User: How can a minibinder cover the greasy side chains along a helix and neighbouring strands of bacterial ribosome-binding factor A while accommodating the charges around them?

The target: MASDKRVARVAEQIRKEIGQMLARGVISGLGFVTLVEVRLSRDLGLARLFVSIQGTPAERRKSMSRLVAGSKELRHLLAGRLLIRAVPELRIELDESLDRVESVTHLLAQLEQERQELEGDSPSEPVADPDGEPRED

The starting binder: RKEKLIEELIEQFAKLYKRFNESFRFQDDDFAAAGGDGLSRVFRYYVKRFNRLTEKFNKFLKKYMKR

Structure prediction before any mutation:
Amino acid sequence: MASDKRVARVAEQIRKEIGQMLARGVISGLGFVTLVEVRLSRDLGLARLFVSIQGTPAERRKSMSRLVAGSKELRHLLAGRLLIRAVPELRIELDESLDRVESVTHLLAQLEQERQELEGDSPSEPVADPDGEPRED
Amino acid sequence: RKEKLIEELIEQFAKLYKRFNESFRFQDDDFAAAGGDGLSRVFRYYVKRFNRLTEKFNKFLKKYMKR
């Protein structure tokens, strides 16, 4: 078992190396892909690569398929760049967290629309907030 | 009802902010090493939208959470 510092160091190196490989187009046909996170097991045997893909659902499936098909090549290239005895297996996982920017935007818009409807029901007060003074309630 | 949605908004924004900070640090390293390639465009696309969302989020919170 590797120490926490060693696991973190190797994971960071994997993240940097794989990110550069993807950026230079080692795997063709990926479209718009970015590496978001690398999680490395304590025995250094498995690296989980979380990727974000911009595109339609069909484009994302295609990019994921190409990434998975190319994972052995990525591992081979990684072996030439890491100074460790056993290069981890690579598992490609889709990260949808950056796509949440649109979902959060829609949630915010929903809340703003509901506020507008309440102001329309209360024309005498532009905002239902208390005054800036904590005197009332 | 609204309070649940506001709590969800805050939670979702916080998760998104954390993920962007993690991704942004990585992209800075890539820019220094690779000179800014296609992956930078994907990240830049999301960063622009996130920055706009952040402005709207802050304005919304000032209206709702000031009281």

Model: It has to match nonpolar shapes without burying unpaired charges. All structures and binding effects here are computed, not measured. Each variant carries substitutions in the binder and is compared with the parent, the best design so far.

User: Does changing Val42 to Lys and Leu53 to Met gain affinity?

Model: No, predicted affinity falls sharply. In the parent, Val42 rests on target Phe32, Val33 and Thr34, and Leu53 on target Val101, Val104 and Thr105. Burying lysine's charge is a plausible cost, but the variant cannot be placed reliably, so its contacts are unknown.

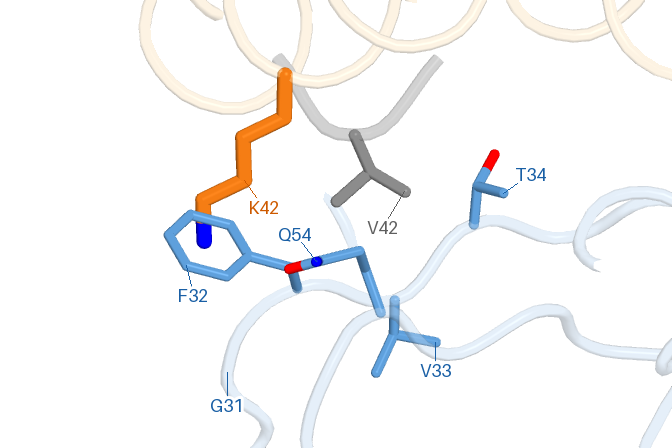
Val42 to Lys, overlaid on the parent's pose, with the old side chain gray, the new orange, and target residues including Phe32, Val33 and Thr34 blue. The close-ups each come from a single predicted structure, whose polar contacts are dashed; the discussion ignores those that don't recur across predictions.

User: Would Glu22 to Pro, Leu53 to Met and Lys63 to Asp be worth keeping?

Model: No, modelled binding declines greatly, leaving no dependable pose. Glu22 and Lys63 sit near like charges, target Glu37 and Arg115, but any relief may be outweighed by proline disrupting the binder's first helix.

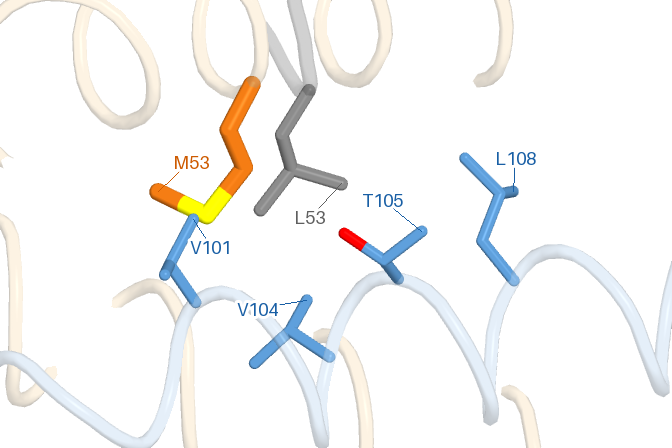
Leu53 to Met, overlaid on the parent's pose, near target Val101, Val104 and Thr105.

User: True or false: a variant with Arg19 to Gln, Gly38 to Ser, Phe50 to Leu and Tyr64 to Asn binds about as well as the parent.

Model: False; it is predicted to bind far worse, and its placement is uncertain. Glutamine cannot reproduce Arg19's salt bridges to target Glu37 and Asp95, and leucine may cover target Val101 less well than the binder's Phe50.

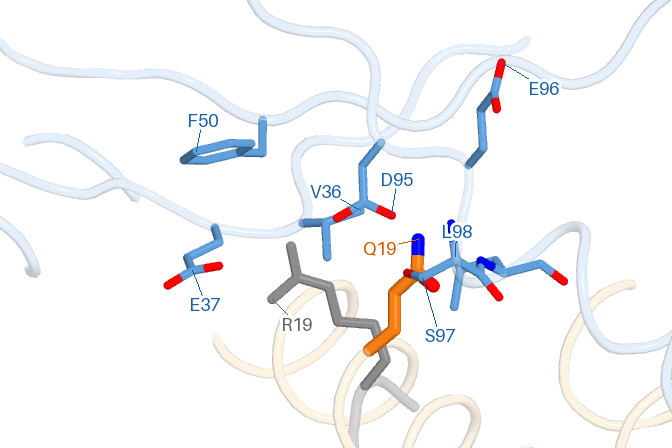
Arg19 to Gln, overlaid on the parent's pose, near target Glu37, Asp95 and Ser97.

User: Do Leu53 to Phe, Tyr64 to Leu and Arg67 to Lys raise affinity?

Model: No, computed affinity drops steeply. Of these, only Leu53 has substantial contact in the parent. A ring might crowd the target helix there, though no trustworthy pose confirms it.

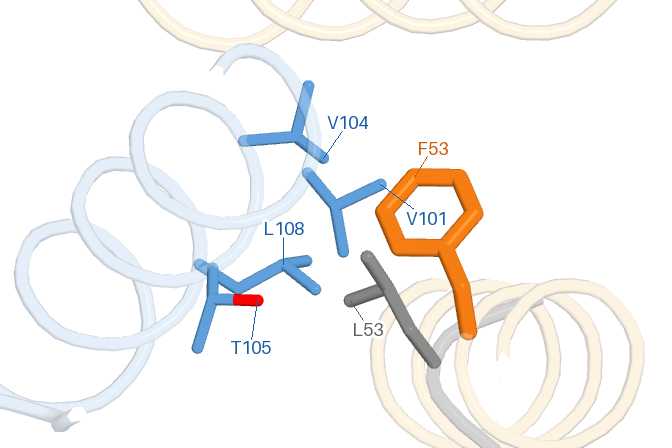
Leu53 to Phe beside target Val101, Val104, Thr105 and Leu108.

User: Are Lys2 to Asp, Leu39 to Met and Phe60 to Tyr worth adopting?

Model: No, predicted binding declines, with the geometry unresolved. Aspartate could repel target Glu114, which Lys2 lies against. The other substitutions may disturb nonpolar packing: Leu39 on target Leu22 and Ala23, and Phe60 on target Leu108 and Leu111.

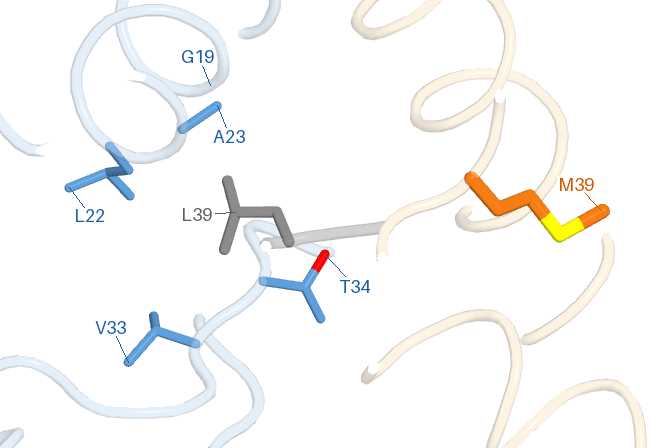
Leu39 to Met, overlaid on the parent's pose, near target Leu22, Ala23 and Thr34.

User: Leu16 to Tyr, Arg19 to Tyr, Phe26 to Tyr and Ala33 to Ile leave binding about equal. True?

Model: False; expected binding is much weaker, and no clear pose emerges. Tyr19 lacks the charge for arginine's salt bridges, while Tyr16 may be too bulky where leucine meets target Arg100 and Val101.

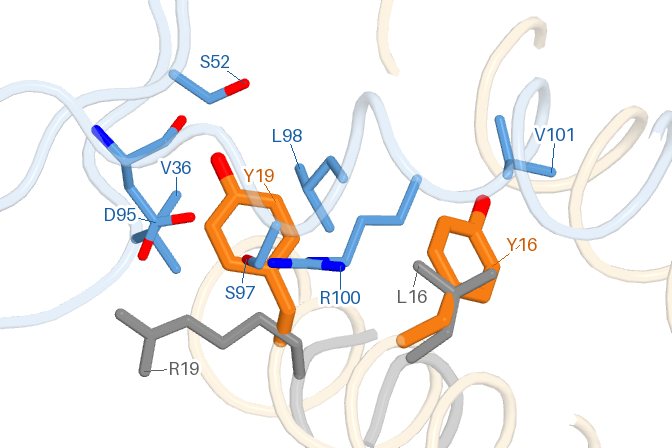
Arg19 to Tyr and Leu16 to Tyr, overlaid on the parent's pose, near target Asp95, Arg100 and Val101.

User: Is Ala34 to Arg with Tyr46 to Arg a gain in affinity?

Model: No, it is a large predicted loss. Tyr46 lies against target Leu98 and hydrogen-bonds to target Asp99, while Ala34 has no steady partner. Arginine could in principle pair with that aspartate, but the variant has no reliable pose to support this.

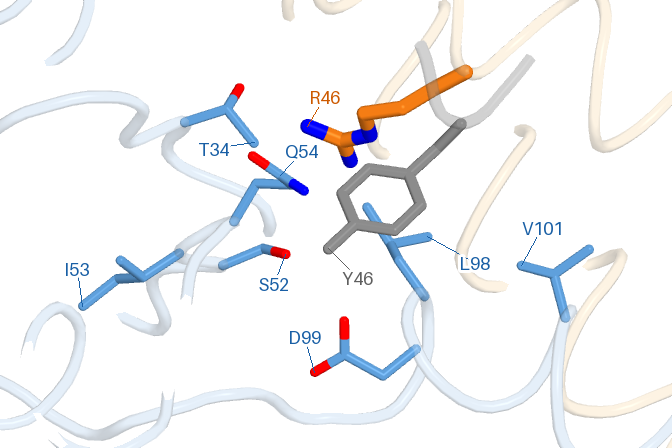
Tyr46 to Arg, overlaid on the parent's pose, near target Leu98 and Asp99.

User: Would you keep Leu39 to Phe, Phe50 to Tyr and Arg67 to Tyr?

Model: No, modelled binding falls heavily, and the new contacts are uncertain. Phenylalanine may overfill Leu39's space between target helix and strand, and Tyr50 would bring a hydroxyl near the target's nonpolar Val101.

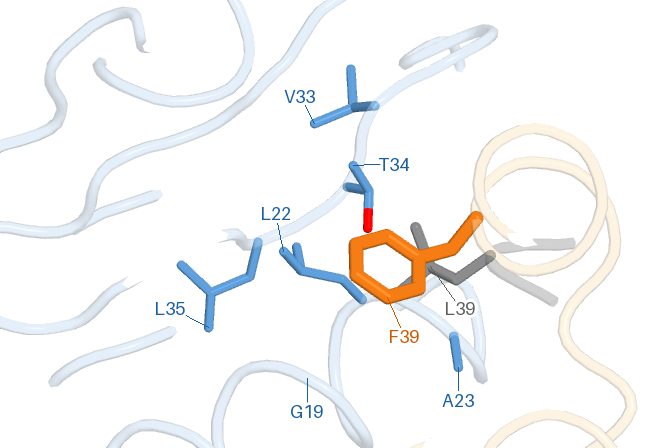
Leu39 to Phe among target Leu22, Ala23, Val33 and Thr34.

User: True or false: Leu5 to Arg with Ile6 to Val roughly matches the parent.

Model: False; it is predicted to bind better and becomes the parent. Both original residues touch target Leu111. Arg5 keeps that contact while adding a hydrogen bond to target Gln110 and a salt bridge to target Glu114; Val6 only grazes the leucine. Arginine's nonpolar stem and charged tip seem to suit this edge, although its effect is not isolated.

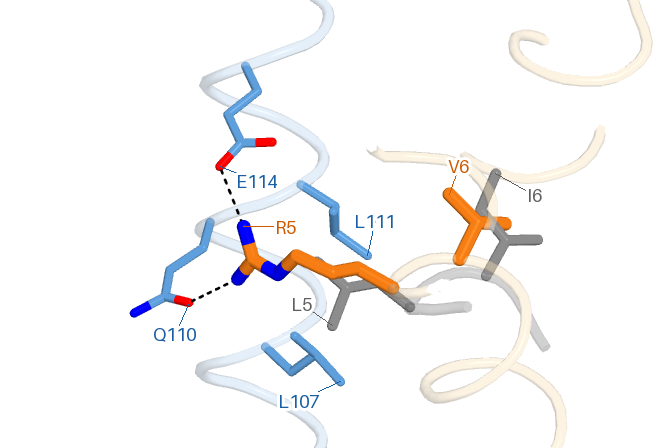
Leu5 to Arg and Ile6 to Val beside target Gln110, Leu111 and Glu114.

User: Do Asp37 to Tyr and Tyr46 to Asp improve affinity?

Model: No, computed affinity is far lower, without a credible pose. Asp37 has no regular target contact, but Asp46 would replace a hydrogen bond to target Asp99 with possible repulsion.

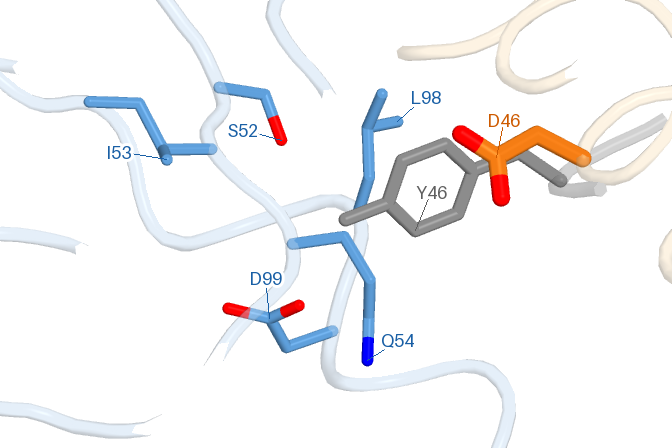
Tyr46 to Asp, overlaid on the parent's pose, near target Gln54, Leu98 and Asp99.

User: Should Lys2 to Tyr, Ser23 to Asn, Asp29 to Glu and Tyr46 to Ala be kept?

Model: Yes, predicted binding improves, and all four carry forward. Where Lys2 only brushes target Glu114, Tyr2 lies across target Leu111, Glu114 and Arg115 and hydrogen-bonds to the leucine's backbone. Position 23 moves its contact from target Val36 to Glu37, and Glu29 stays unengaged. Ala46 gives up most of tyrosine's contacts, so that ring appears dispensable in this combination.

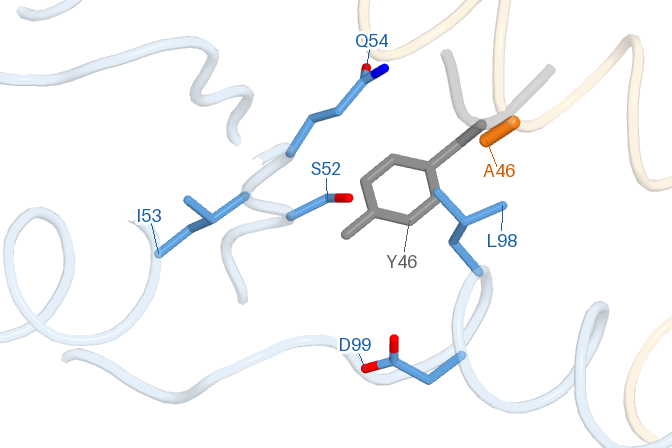
Tyr46 to Ala beside target Gln54, Leu98 and Asp99.

User: Arg5 to Tyr, Leu9 to Ser, Asn23 to His and Phe50 to Ile make little difference. True or false?

Model: False; modelled binding is far worse, with no settled placement. Tyr5 cannot form the salt bridge to target Glu114, and small, polar serine is probably a poor replacement for Leu9 against target Leu107, Leu108 and Leu111.

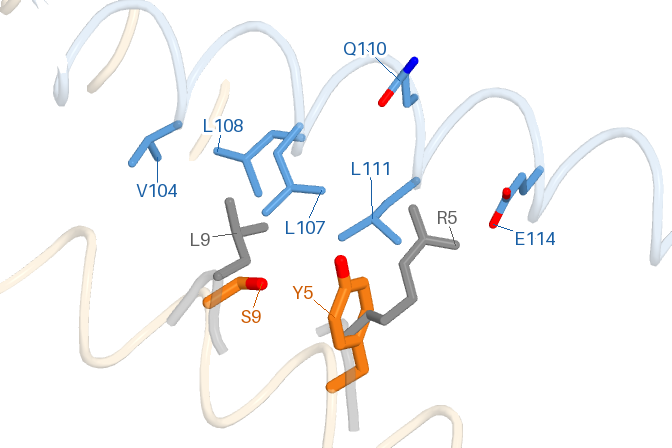
Arg5 to Tyr and Leu9 to Ser near target Leu107, Leu111 and Glu114.

User: Is affinity gained with Tyr2 to Arg, Leu9 to Arg, Arg19 to Met and Tyr45 to Met?

Model: No, predicted affinity plunges. The pose is undetermined, but charge is likely misplaced twice: added at position 9, facing the target's leucines, and removed at position 19, facing its acids.

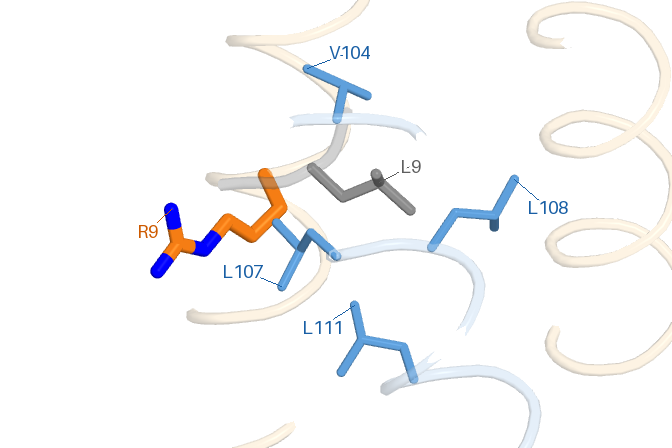
Leu9 to Arg, overlaid on the parent's pose, near target Leu107, Leu108 and Leu111.

User: Would Arg19 to Val, Val42 to Glu and Ala46 to Val be worth retaining?

Model: No, computed binding declines severely, and the binder shifts. Val19 loses the salt bridges and the hydrogen bond to target Ser97. Glu42 still touches target Thr34 but leaves Phe32, and Val46 finds no steady partner. Together with the Lys42 variant, this suggests that charge suits position 42 poorly.

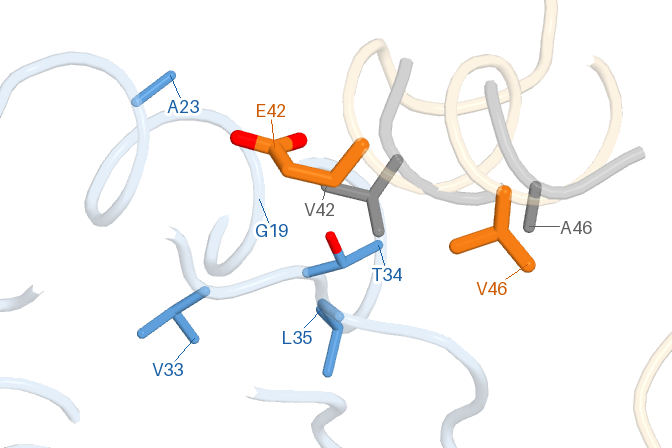
Val42 to Glu and Ala46 to Val, with the parent overlaid on the new pose, near target Val33 and Thr34.

User: True or false: Asp30 to Asn with Leu53 to Met binds about like the parent.

Model: False; it is predicted to bind worse. Asn30 removes a negative charge near target Glu12, but Met53 loses target Thr105 while keeping Val101 and Val104. Branched leucine may fit this helical surface better, though either substitution could be responsible.

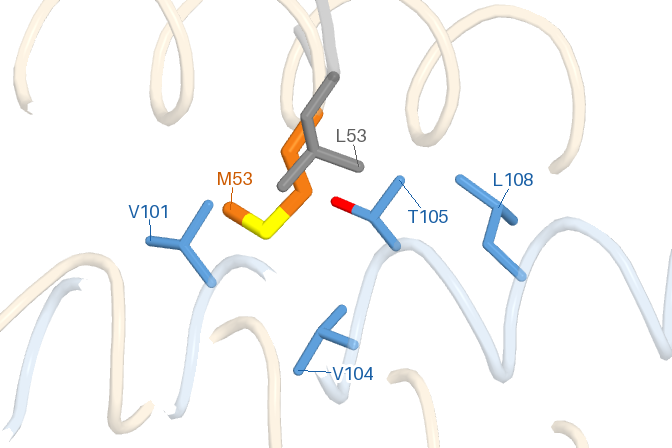
Leu53 to Met against target Val101, Val104 and Thr105.

User: Do Leu16 to Met and Leu39 to Met increase affinity?

Model: No, expected affinity is greatly reduced. Met16 keeps leucine's partners, whereas position 39 trades target Ala23 and Thr34 for Leu22 and Val33. Binder Arg19 also loses its hydrogen bond to target Ser97. Shape apparently matters even when side chains stay nonpolar.

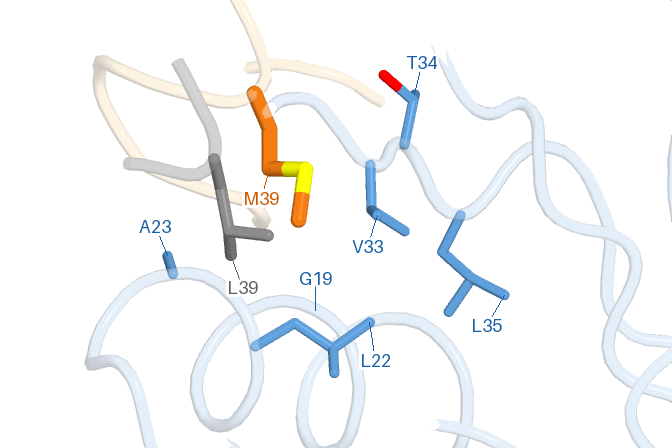
Leu39 to Met among target Leu22, Ala23, Val33 and Thr34.

User: Are Val6 to Ala, Ala34 to Phe and Tyr45 to Leu worth keeping?

Model: No, modelled binding weakens. Phe34 gains packing against target Gln20, and Ala6 still skims target Leu111. However, Leu45 loses target Leu98 and binder Tyr2 loses its hydrogen bond, which may outweigh the gain.

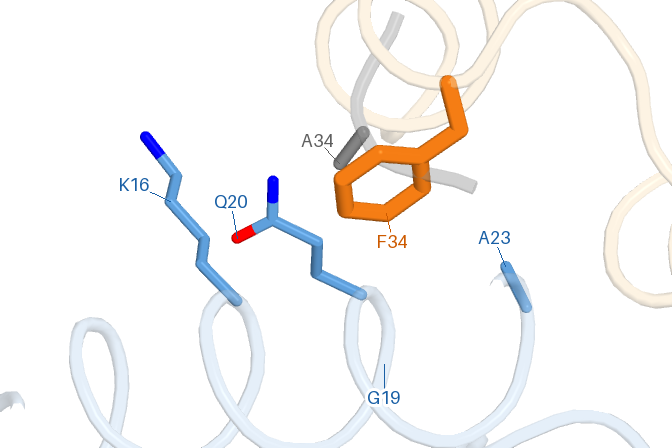
Ala34 to Phe near target Lys16, Gln20 and Ala23.

User: Phe26 to Ala, Ser40 to Val and Lys66 to Ala leave binding about the same. True or false?

Model: False; predicted binding is better, and this variant becomes the parent. None of these positions holds a steady target contact before or after. Binder Leu39 gains a backbone hydrogen bond to target Thr34, but direct contacts do not explain the result.

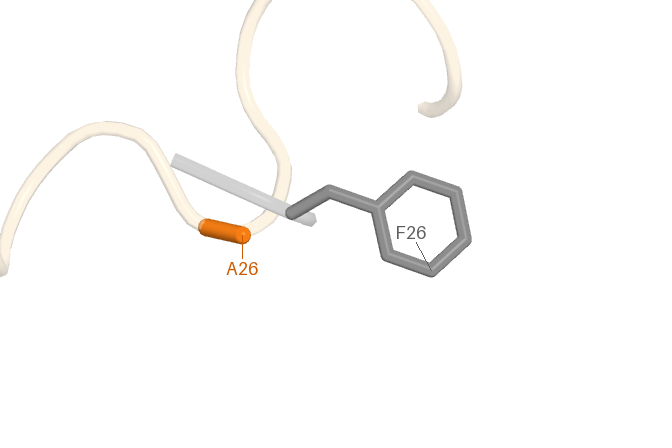
Phe26 to Ala, with no target residue close enough to draw.

User: Which design is best overall?

Model: That latest parent, predicted to bind far better than the start, with a confidently modelled interface: RYEKRVEELIEQFAKLYKRFNENFRAQDEDFAAAGGDGLVRVFRYAVKRFNRLTEKFNKFLKKYMAR

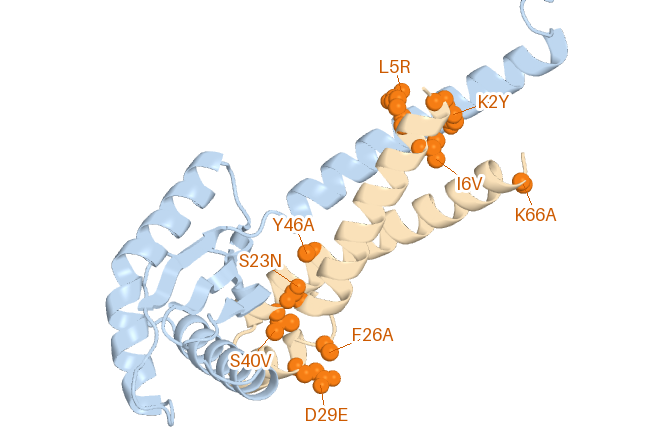
The final complex, with the target pale blue, the binder pale orange, and side chains that differ from the start as orange spheres.

User: What does this target want from a binder?

Model: The predictions favor a well-fitted nonpolar core. Binder Leu9, Leu16, Phe50, Leu53 and Phe60 cover the target helix from Val101 to Leu111, while binder Leu39 and Val42 sit against the strand around target Thr34.

Around that core, they favor binder Arg19 paired with target Glu37 and Asp95, binder Arg5 reaching target Glu114, and binder Tyr2 combining ring packing with a hydrogen bond at target Leu111. Position 46 can be as small as alanine.

They disfavor polar or charged residues at binder positions 9 and 42, charge at 46, loss of Arg19, and methionine or aromatic rings in place of leucines 16, 39 and 53. Because every variant combines substitutions, these preferences for individual positions remain inferences.